# Mutating a nanobody against an HPt domain

A tryptophan, the bulkiest of the amino acids, sits beside a methionine on the helical surface of our target, an HPt domain-containing protein from a Rhodospirillaceae bacterium. The binder is a 116-residue nanobody, modelled with its framework against that pair and its three binding loops, CDR1 to CDR3, across the surrounding helices. Every structure and binding effect here comes from computation, not experiment.

Target sequence: MASEPGPAIDLDHLGIYTQGNRDLELELLTMFLPNAQGYVDAMAEQAEVVHDSEAWWMSAHSLKGVSLGVGAGQLAELAEAAELLRDGAAHRRQEQIAALRSALERVRRFVAELG

Starting nanobody: EVQLVESGGGQVETGGSLRLSCQASGSISSDALMAWFRQRPGKEREFVATILIFLNYRTYGSSVKGRFTISRDNAKSTVYLQMNSLKPEDTAVYYCYANRGGYHSWGQGTQVTVSS

The two are predicted to dock like this:
Amino acid sequence: MASEPGPAIDLDHLGIYTQGNRDLELELLTMFLPNAQGYVDAMAEQAEVVHDSEAWWMSAHSLKGVSLGVGAGQLAELAEAAELLRDGAAHRRQEQIAALRSALERVRRFVAELG
Amino acid sequence: EVQLVESGGGQVETGGSLRLSCQASGSISSDALMAWFRQRPGKEREFVATILIFLNYRTYGSSVKGRFTISRDNAKSTVYLQMNSLKPEDTAVYYCYANRGGYHSWGQGTQVTVSS
């Protein structure tokens, strides 16, 4: 890719909601991570569906929404790309899952270092 | 799994208002995302509004932005959709949706009919 991803979490964006309160940031991110992981895992269960998958799209859409909300820009971009694979080839979905898992690990590491 | 029950649908004149409610089983403070979708006659289900419960972050479909407002009341485990300035093209079955960690839940839907 030509561009580097931004920070795992855009704390300026999240600060709109937390006003910089670190304890609140950690609380919100700790609620975010298990849900985001669940969304990716649910998508992985749909990765080999050879036709249109509403369940794939709904979890990708959900992941995009929560990622935008907390400022996880890379995850949001990858989730948006995943939405476009609703009726795509299984290998493309599997590649997207790998990218999503890598991006989620970046966020998990960021949150661990933040607290 | 979460059970979702919509209410508040009905018939209203163009320009009128309705408030839809979606009551979820259990606390909604742990839900990452709840949303409203609608299905207009002869169309596929489409996105209307999303709220991140833990953050109160909201997004809207372009056709409803400025007219509809999504909100929550965690004490009642309820999400609302305030619909103002209704138009005949808002006629649809409105569905509440939740995605708790990859588990999709849909309500059974509530009919909204906007007459000219």

Numbering runs sequentially along each chain, not by an antibody scheme. Each step mutates the current lead, meaning the best nanobody so far.

Step 1. Q: Ala32 in CDR1 rests against the target's Asn35. Is the Ala32→Glu variant predicted to bind more strongly? A: No, predicted binding is weaker. Glu32 finds no lasting partner, the nanobody shifts, and its Asn99 loses a backbone hydrogen bond to target Tyr39. A longer, charged side chain probably fits poorly here.

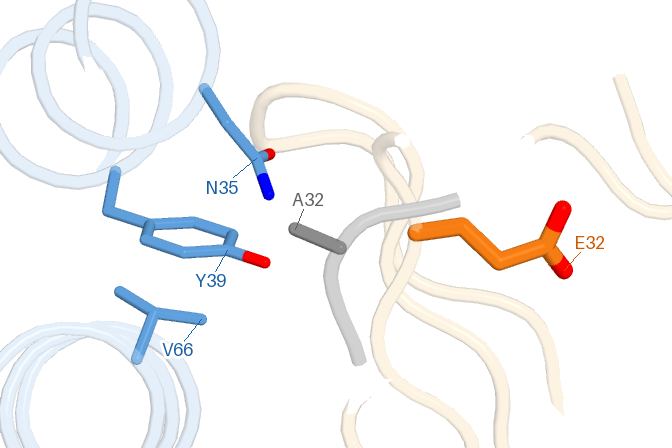
Ala32→Glu near target Asn35, Tyr39 and Val66, with the old side chain gray, the new one orange and target residues blue. The close-ups each come from a single predicted structure, whose polar contacts are dashed; only those that persist from model to model count as bonds in the text.

Step 2. Q: In CDR1, Ser30 grazes target Asn35, while Leu33 lies against target Ser62 and Val66. Do Ser30→Arg and Leu33→Pro leave binding intact? A: No, they severely impair predicted binding. No reliable binding arrangement emerges. Proline may cost packing and distort the loop, but the arginine could also contribute.

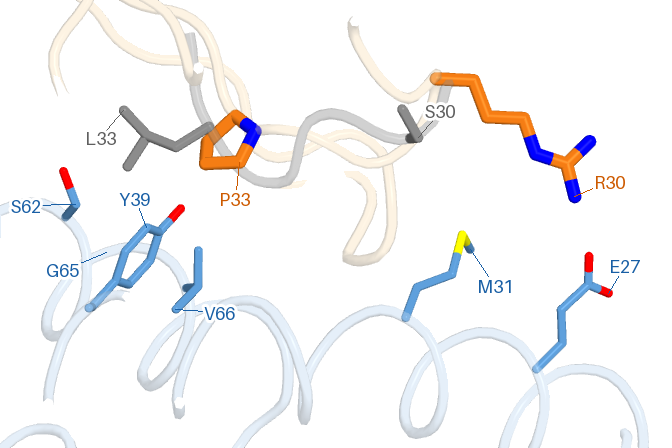
Leu33→Pro and Ser30→Arg, overlaid on the earlier pose near target Met31, Ser62 and Val66.

Step 3. Q: Ser29 in CDR1 brushes target Met31, and Phe54 in CDR2 nestles among target Leu28, Met31, Phe32 and Val70. What verdict describes the predicted effect of Ser29→Phe with Phe54→Tyr? A: Decline. Phe29 makes no stable contact, and Tyr54 loses target Phe32 and Val70. A hydroxyl may suit this greasy patch poorly, though neither mutation is tested alone.

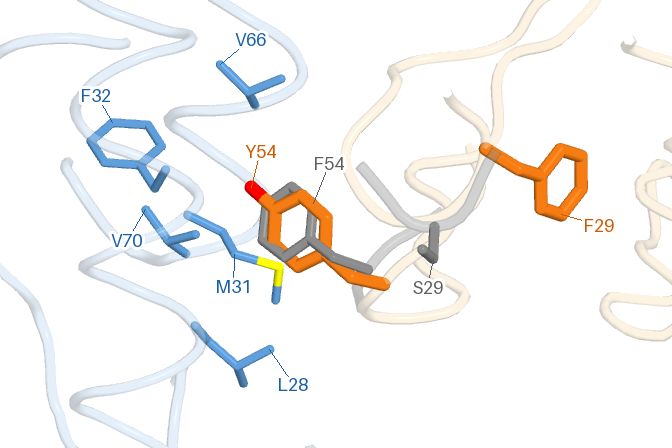
Phe54→Tyr and Ser29→Phe, with target Leu28, Met31, Phe32 and Val70.

Step 4. Q: Arg100 in CDR3 only skims target Asn35 and Tyr39. Does Arg100→Phe do anything to binding at all? A: Yes, it is predicted to weaken it greatly. The nanobody can no longer be placed with confidence. Arginine's slight contacts don't explain this, but perhaps a bulky ring disturbs the loop.

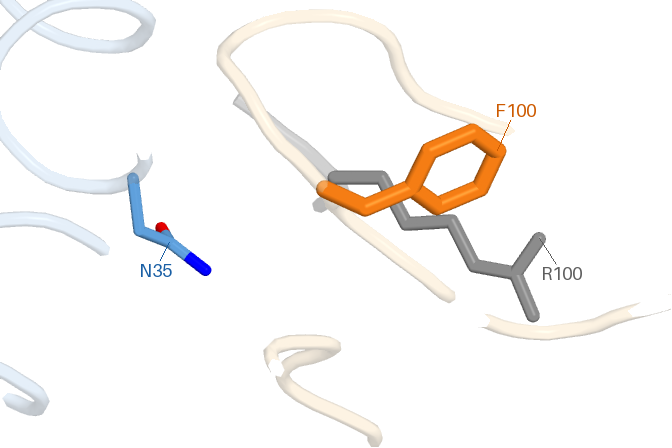
Arg100→Phe beside target Asn35.

Step 5. Q: Gly101 in CDR3 makes a backbone hydrogen bond to target Asn35. Does Gly101→Leu undermine what the current lead does well? A: No, it builds on it, improving predicted binding. Leu101 keeps the bond and adds packing against target Pro34 and Asn35, which seemingly outweighs the binder's His104 losing touch with target Ala55. The mutation carries forward.

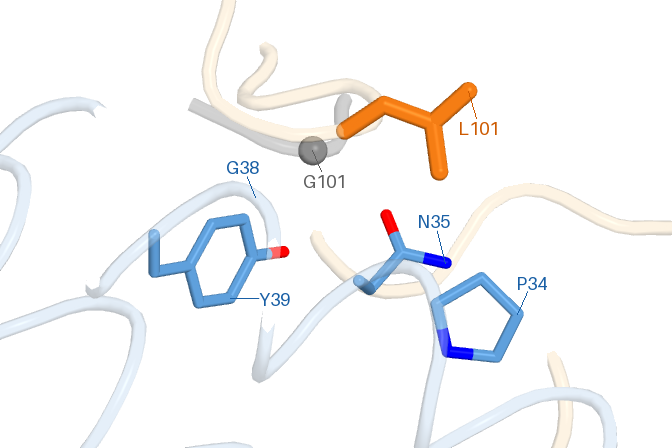
Gly101→Leu with target Pro34, Asn35, Gly38 and Tyr39.

Step 6. Q: Leu52 in CDR2 touches target Gly65 and Val66, and Arg100 still grazes target Asn35. Would you expect Leu52→Val with Arg100→Thr to help? A: Yes, the pair is predicted to help, and both join the current lead. Val52 touches only target Val66, while Thr100 remains peripheral. No new contact explains the gain. These shorter, branched side chains may steady their loops.

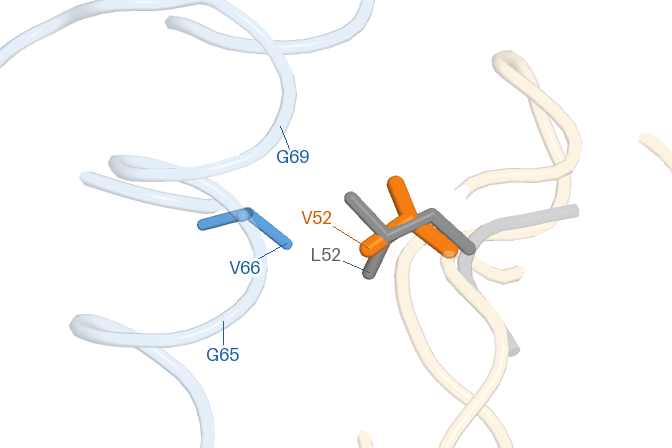
Leu52→Val with target Gly65, Val66 and Gly69.

Step 7. Q: Tyr57 in CDR2 covers target Leu68 and Gly69, and Leu101 meets target Pro34 and Asn35. Is a variant with Tyr57→Arg and Leu101→Gly predicted to bind more strongly? A: No, it is expected to bind far more weakly. No dependable pose remains. Giving up an aromatic ring and the leucine together plausibly loosens two separate patches.

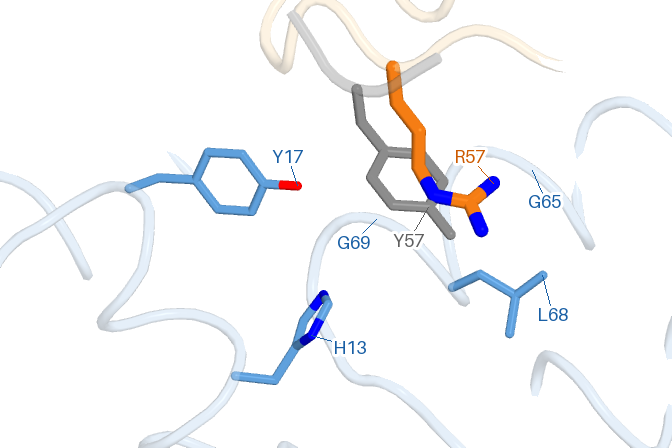
Tyr57→Arg near target Tyr17, Leu68 and Gly69.

Step 8. Q: Asn99 in CDR3 hydrogen-bonds to target Ser62 and, through its backbone, to target Tyr39, while Leu101 leans on target Pro34 and Asn35. Do Asn99→Arg and Leu101→Val leave binding intact? A: No, modelled binding suffers badly. The pose becomes uncertain. Arginine may be too long for asparagine's polar niche, although valine's part can't be separated out.

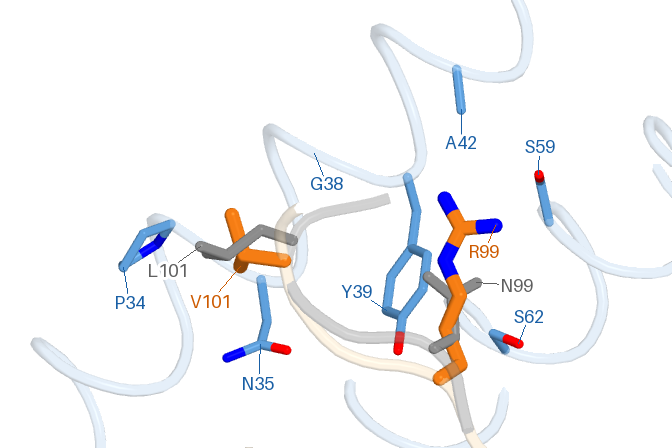
Asn99→Arg and Leu101→Val, with target Pro34, Asn35, Tyr39 and Ser62.

Step 9. Q: Gly102 in CDR3 lightly touches target Gly38, Tyr39 and Ala42. What is the predicted consequence of Gly102→Asn? A: Decline, and a steep one. There is no trustworthy complex to inspect. The loop may pass too close to the helix to fit a side chain, or need a bend that glycine allows.

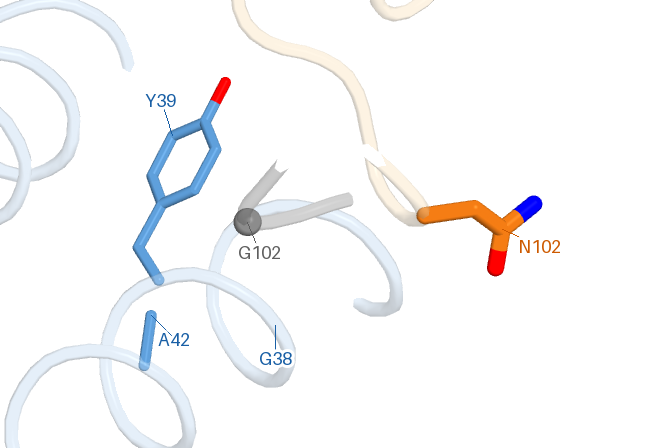
Gly102→Asn, superimposed on the earlier pose beside target Gly38, Tyr39 and Ala42.

Step 10. Q: Leu33 sits on target Ser62 and Val66, and Tyr57 on target Leu68 and Gly69. Do Leu33→Ala and Tyr57→Trp affect binding at all? A: Yes, they sharply weaken it in the prediction. The nanobody finds no convincing placement. Alanine might leave a gap, tryptophan might crowd the helix, or both.

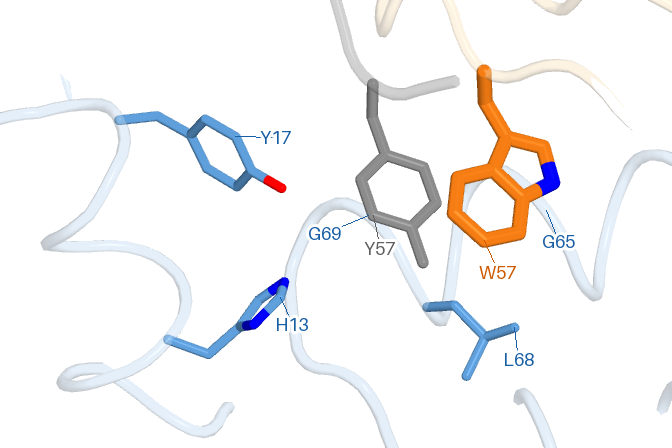
Tyr57→Trp near target His13, Tyr17, Leu68 and Gly69.

Step 11. Q: Does Tyr57→Leu alone, replacing the ring over target Leu68 and Gly69, undermine the current lead? A: Yes, predicted binding falls a long way. With no credible pose left, hydrophobicity alone looks insufficient. A glycine leaves the target's helix backbone exposed, and a flat ring probably covers it better than a branched chain does.

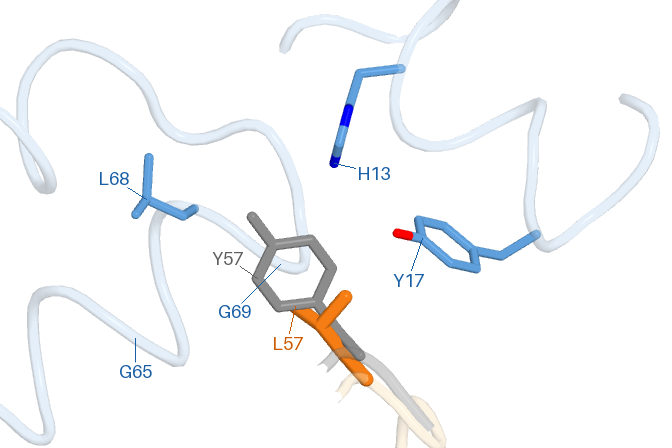
Tyr57→Leu near target Gly65, Leu68 and Gly69.

Step 12. Q: Leu33 contacts target Ser62 and Val66, while His104 in CDR3 touches target Ala55 and Met58 and hydrogen-bonds to target Ser59. Would you expect Leu33→His with His104→Tyr to help? A: No, they are predicted to hinder engagement severely. The binding geometry is unresolved. Histidine may be too polar beside the target's valine, or tyrosine too long to preserve the hydrogen bond.

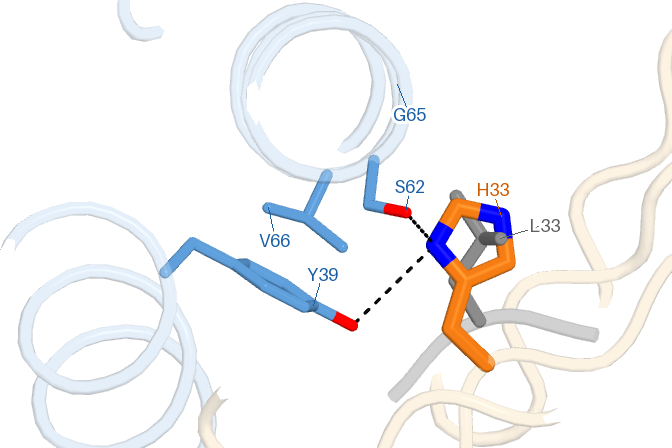
Leu33→His with target Tyr39, Ser62, Gly65 and Val66.

Step 13. Q: Gly102 still skirts target Gly38, Tyr39 and Ala42. Is the Gly102→Arg variant predicted to bind more strongly? A: No, computed binding is much weaker. Again no reliable pose appears. Two quite different replacements now fare alike, suggesting that glycine's small size or flexibility matters.

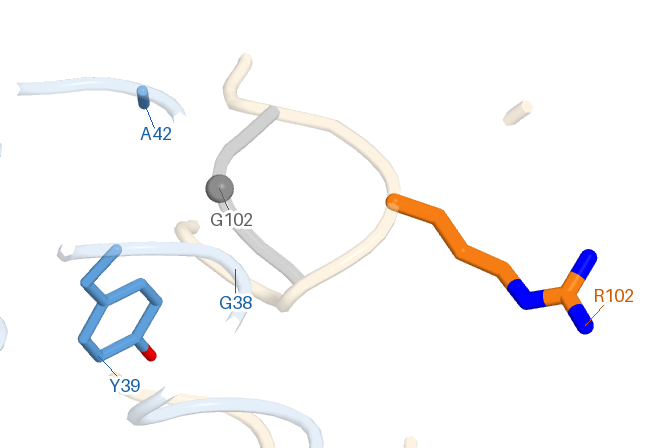
Gly102→Arg, overlaid on the earlier pose beside target Gly38, Tyr39 and Ala42.

Step 14. Q: Ala32 touches target Asn35, and Tyr97 in CDR3 presses on target Met58 while hydrogen-bonding to target Ser62. Do Ala32→Thr and Tyr97→Leu leave binding intact? A: No, predicted binding is heavily impaired. Thr32 holds no stable contact, and Leu97, lacking a hydroxyl, merely brushes target Met58. The binder's Phe37, Asn99 and His104 also lose contacts. Tyrosine may brace this whole cluster, though threonine could share the blame.

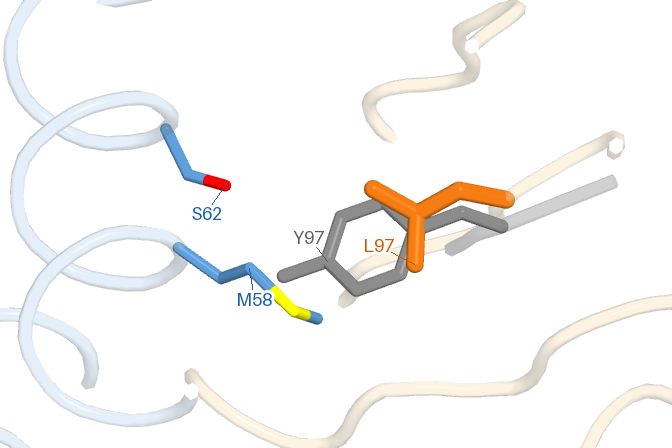
Tyr97→Leu with target Met58 and Ser62.

Step 15. Q: Leu55 in CDR2 tucks among target Tyr17, Leu28, Gly69 and Val70. Which word sums up the predicted effect of Leu55→Asn? A: Decline, by a wide margin. Asn55 has no lasting contact, and the nanobody adopts a different pose. Asparagine is close to leucine in size, so its polarity is the likely problem in this oily pocket.

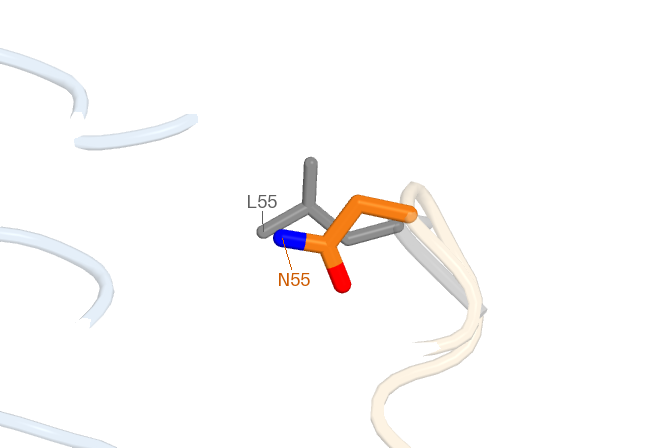
Leu55→Asn, with the earlier binder superimposed on the variant's pose.

Step 16. Q: Asp31 in CDR1 has no consistent target partner, and Tyr57 lies over target Leu68 and Gly69. Do Asp31→Gly and Tyr57→Phe do anything to binding? A: Yes, they strengthen predicted binding, and both enter the current lead. Phe57 keeps the same partners and Gly31 gains none, so contacts don't explain the result. Shedding the hydroxyl may suit the nonpolar surface, or glycine may relax CDR1.

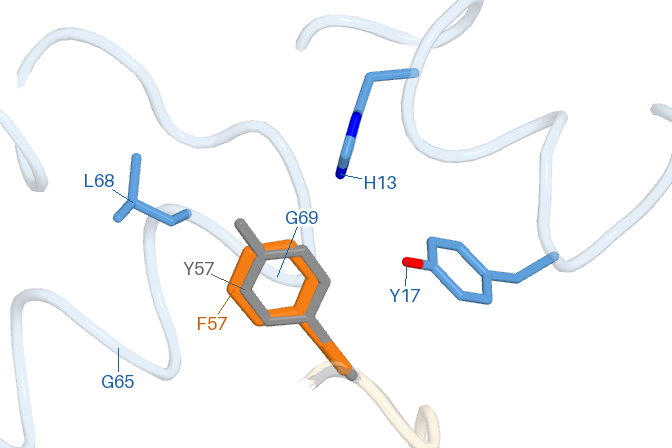
Tyr57→Phe near target Tyr17, Leu68 and Gly69.

Step 17. Q: Phe57 now covers target Leu68 and Gly69, while Asn99 bonds to target Tyr39 and Ser62. Do Phe57→Gln and Asn99→Gln undermine the current lead? A: Yes, expected binding drops drastically. The complex has no well-defined arrangement. Losing the ring echoes step 11, and glutamine's extra carbon at position 99 may also misplace the amide.

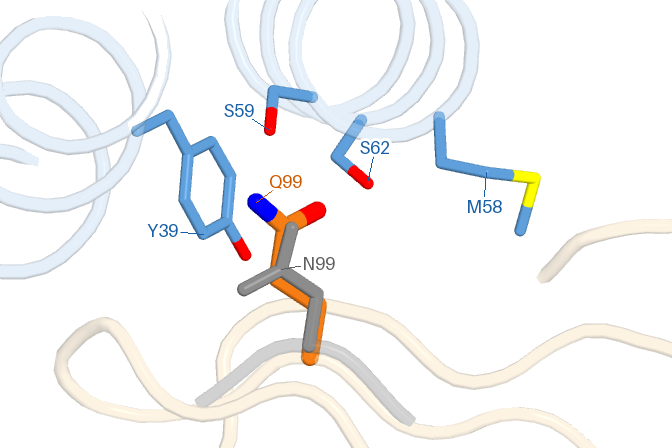
Asn99→Gln, laid over the earlier pose near target Tyr39, Ser59 and Ser62.

Step 18. Q: Phe57 rests on target Leu68 and Gly69, and Leu101 on target Pro34 and Asn35. Would you expect Phe57→Tyr with Leu101→Tyr to help? A: No, they are predicted to hinder engagement. Both tyrosines keep their predecessors' partners, including the backbone hydrogen bond at position 101, so the contacts offer no explanation. Either site may prefer a smaller, less polar side chain.

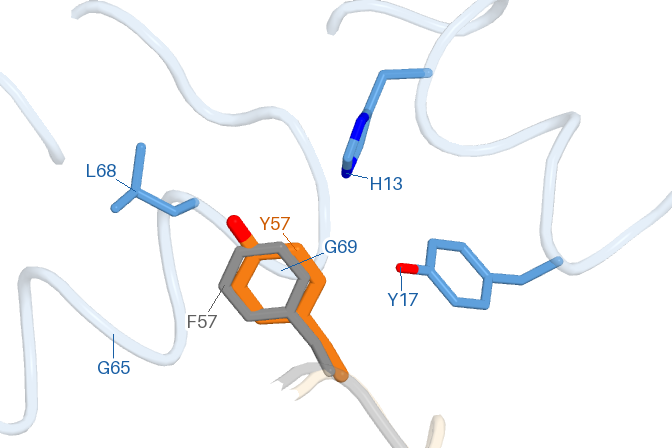
Phe57→Tyr near target Tyr17, Leu68 and Gly69.

## What this target wants

The best design comes from step 16 and is predicted to bind far better than the start. It carries Asp31→Gly, Leu52→Val, Tyr57→Phe, Arg100→Thr and Gly101→Leu, of which only the last is shown to help on its own.

Final nanobody: EVQLVESGGGQVETGGSLRLSCQASGSISSGALMAWFRQRPGKEREFVATIVIFLNFRTYGSSVKGRFTISRDNAKSTVYLQMNSLKPEDTAVYYCYANTLGYHSWGQGTQVTVSS

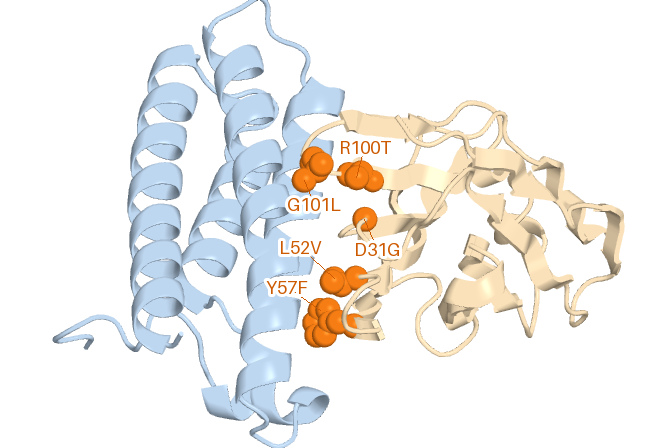
The final complex, with the target pale blue, the nanobody pale orange and the side chains changed from the start as orange spheres.

In this confidently modelled interface, the nanobody's framework supplies Phe37 against target Trp57 and Met58, Trp106 against that same methionine, Phe47 against target His61, and Arg45 in a salt bridge with target Glu54. No step tests these framework positions.

In the loops, the predictions favor nonpolar side chains of the right shape. Binder Phe54 and Leu55 fill the patch around target Leu28 and Val70, while binder Leu33 and Val52 meet target Val66. A six-membered aromatic ring at position 57 covers target Leu68 and Gly69, and leucine at 101 reaches target Pro34. The favored polar contacts come from binder Tyr97 and Asn99, which bond to target Ser62, and binder His104, which bonds to target Ser59.

The predictions also favor keeping the binder's Ala32 small and its Gly102 unchanged. Single mutations argue against glutamate at 32, a polar residue like asparagine at 55, leucine at 57 and phenylalanine at 100. Paired mutations suggest, less directly, leaving the binder's Leu33, Phe54, Tyr97, Asn99 and His104 as they are.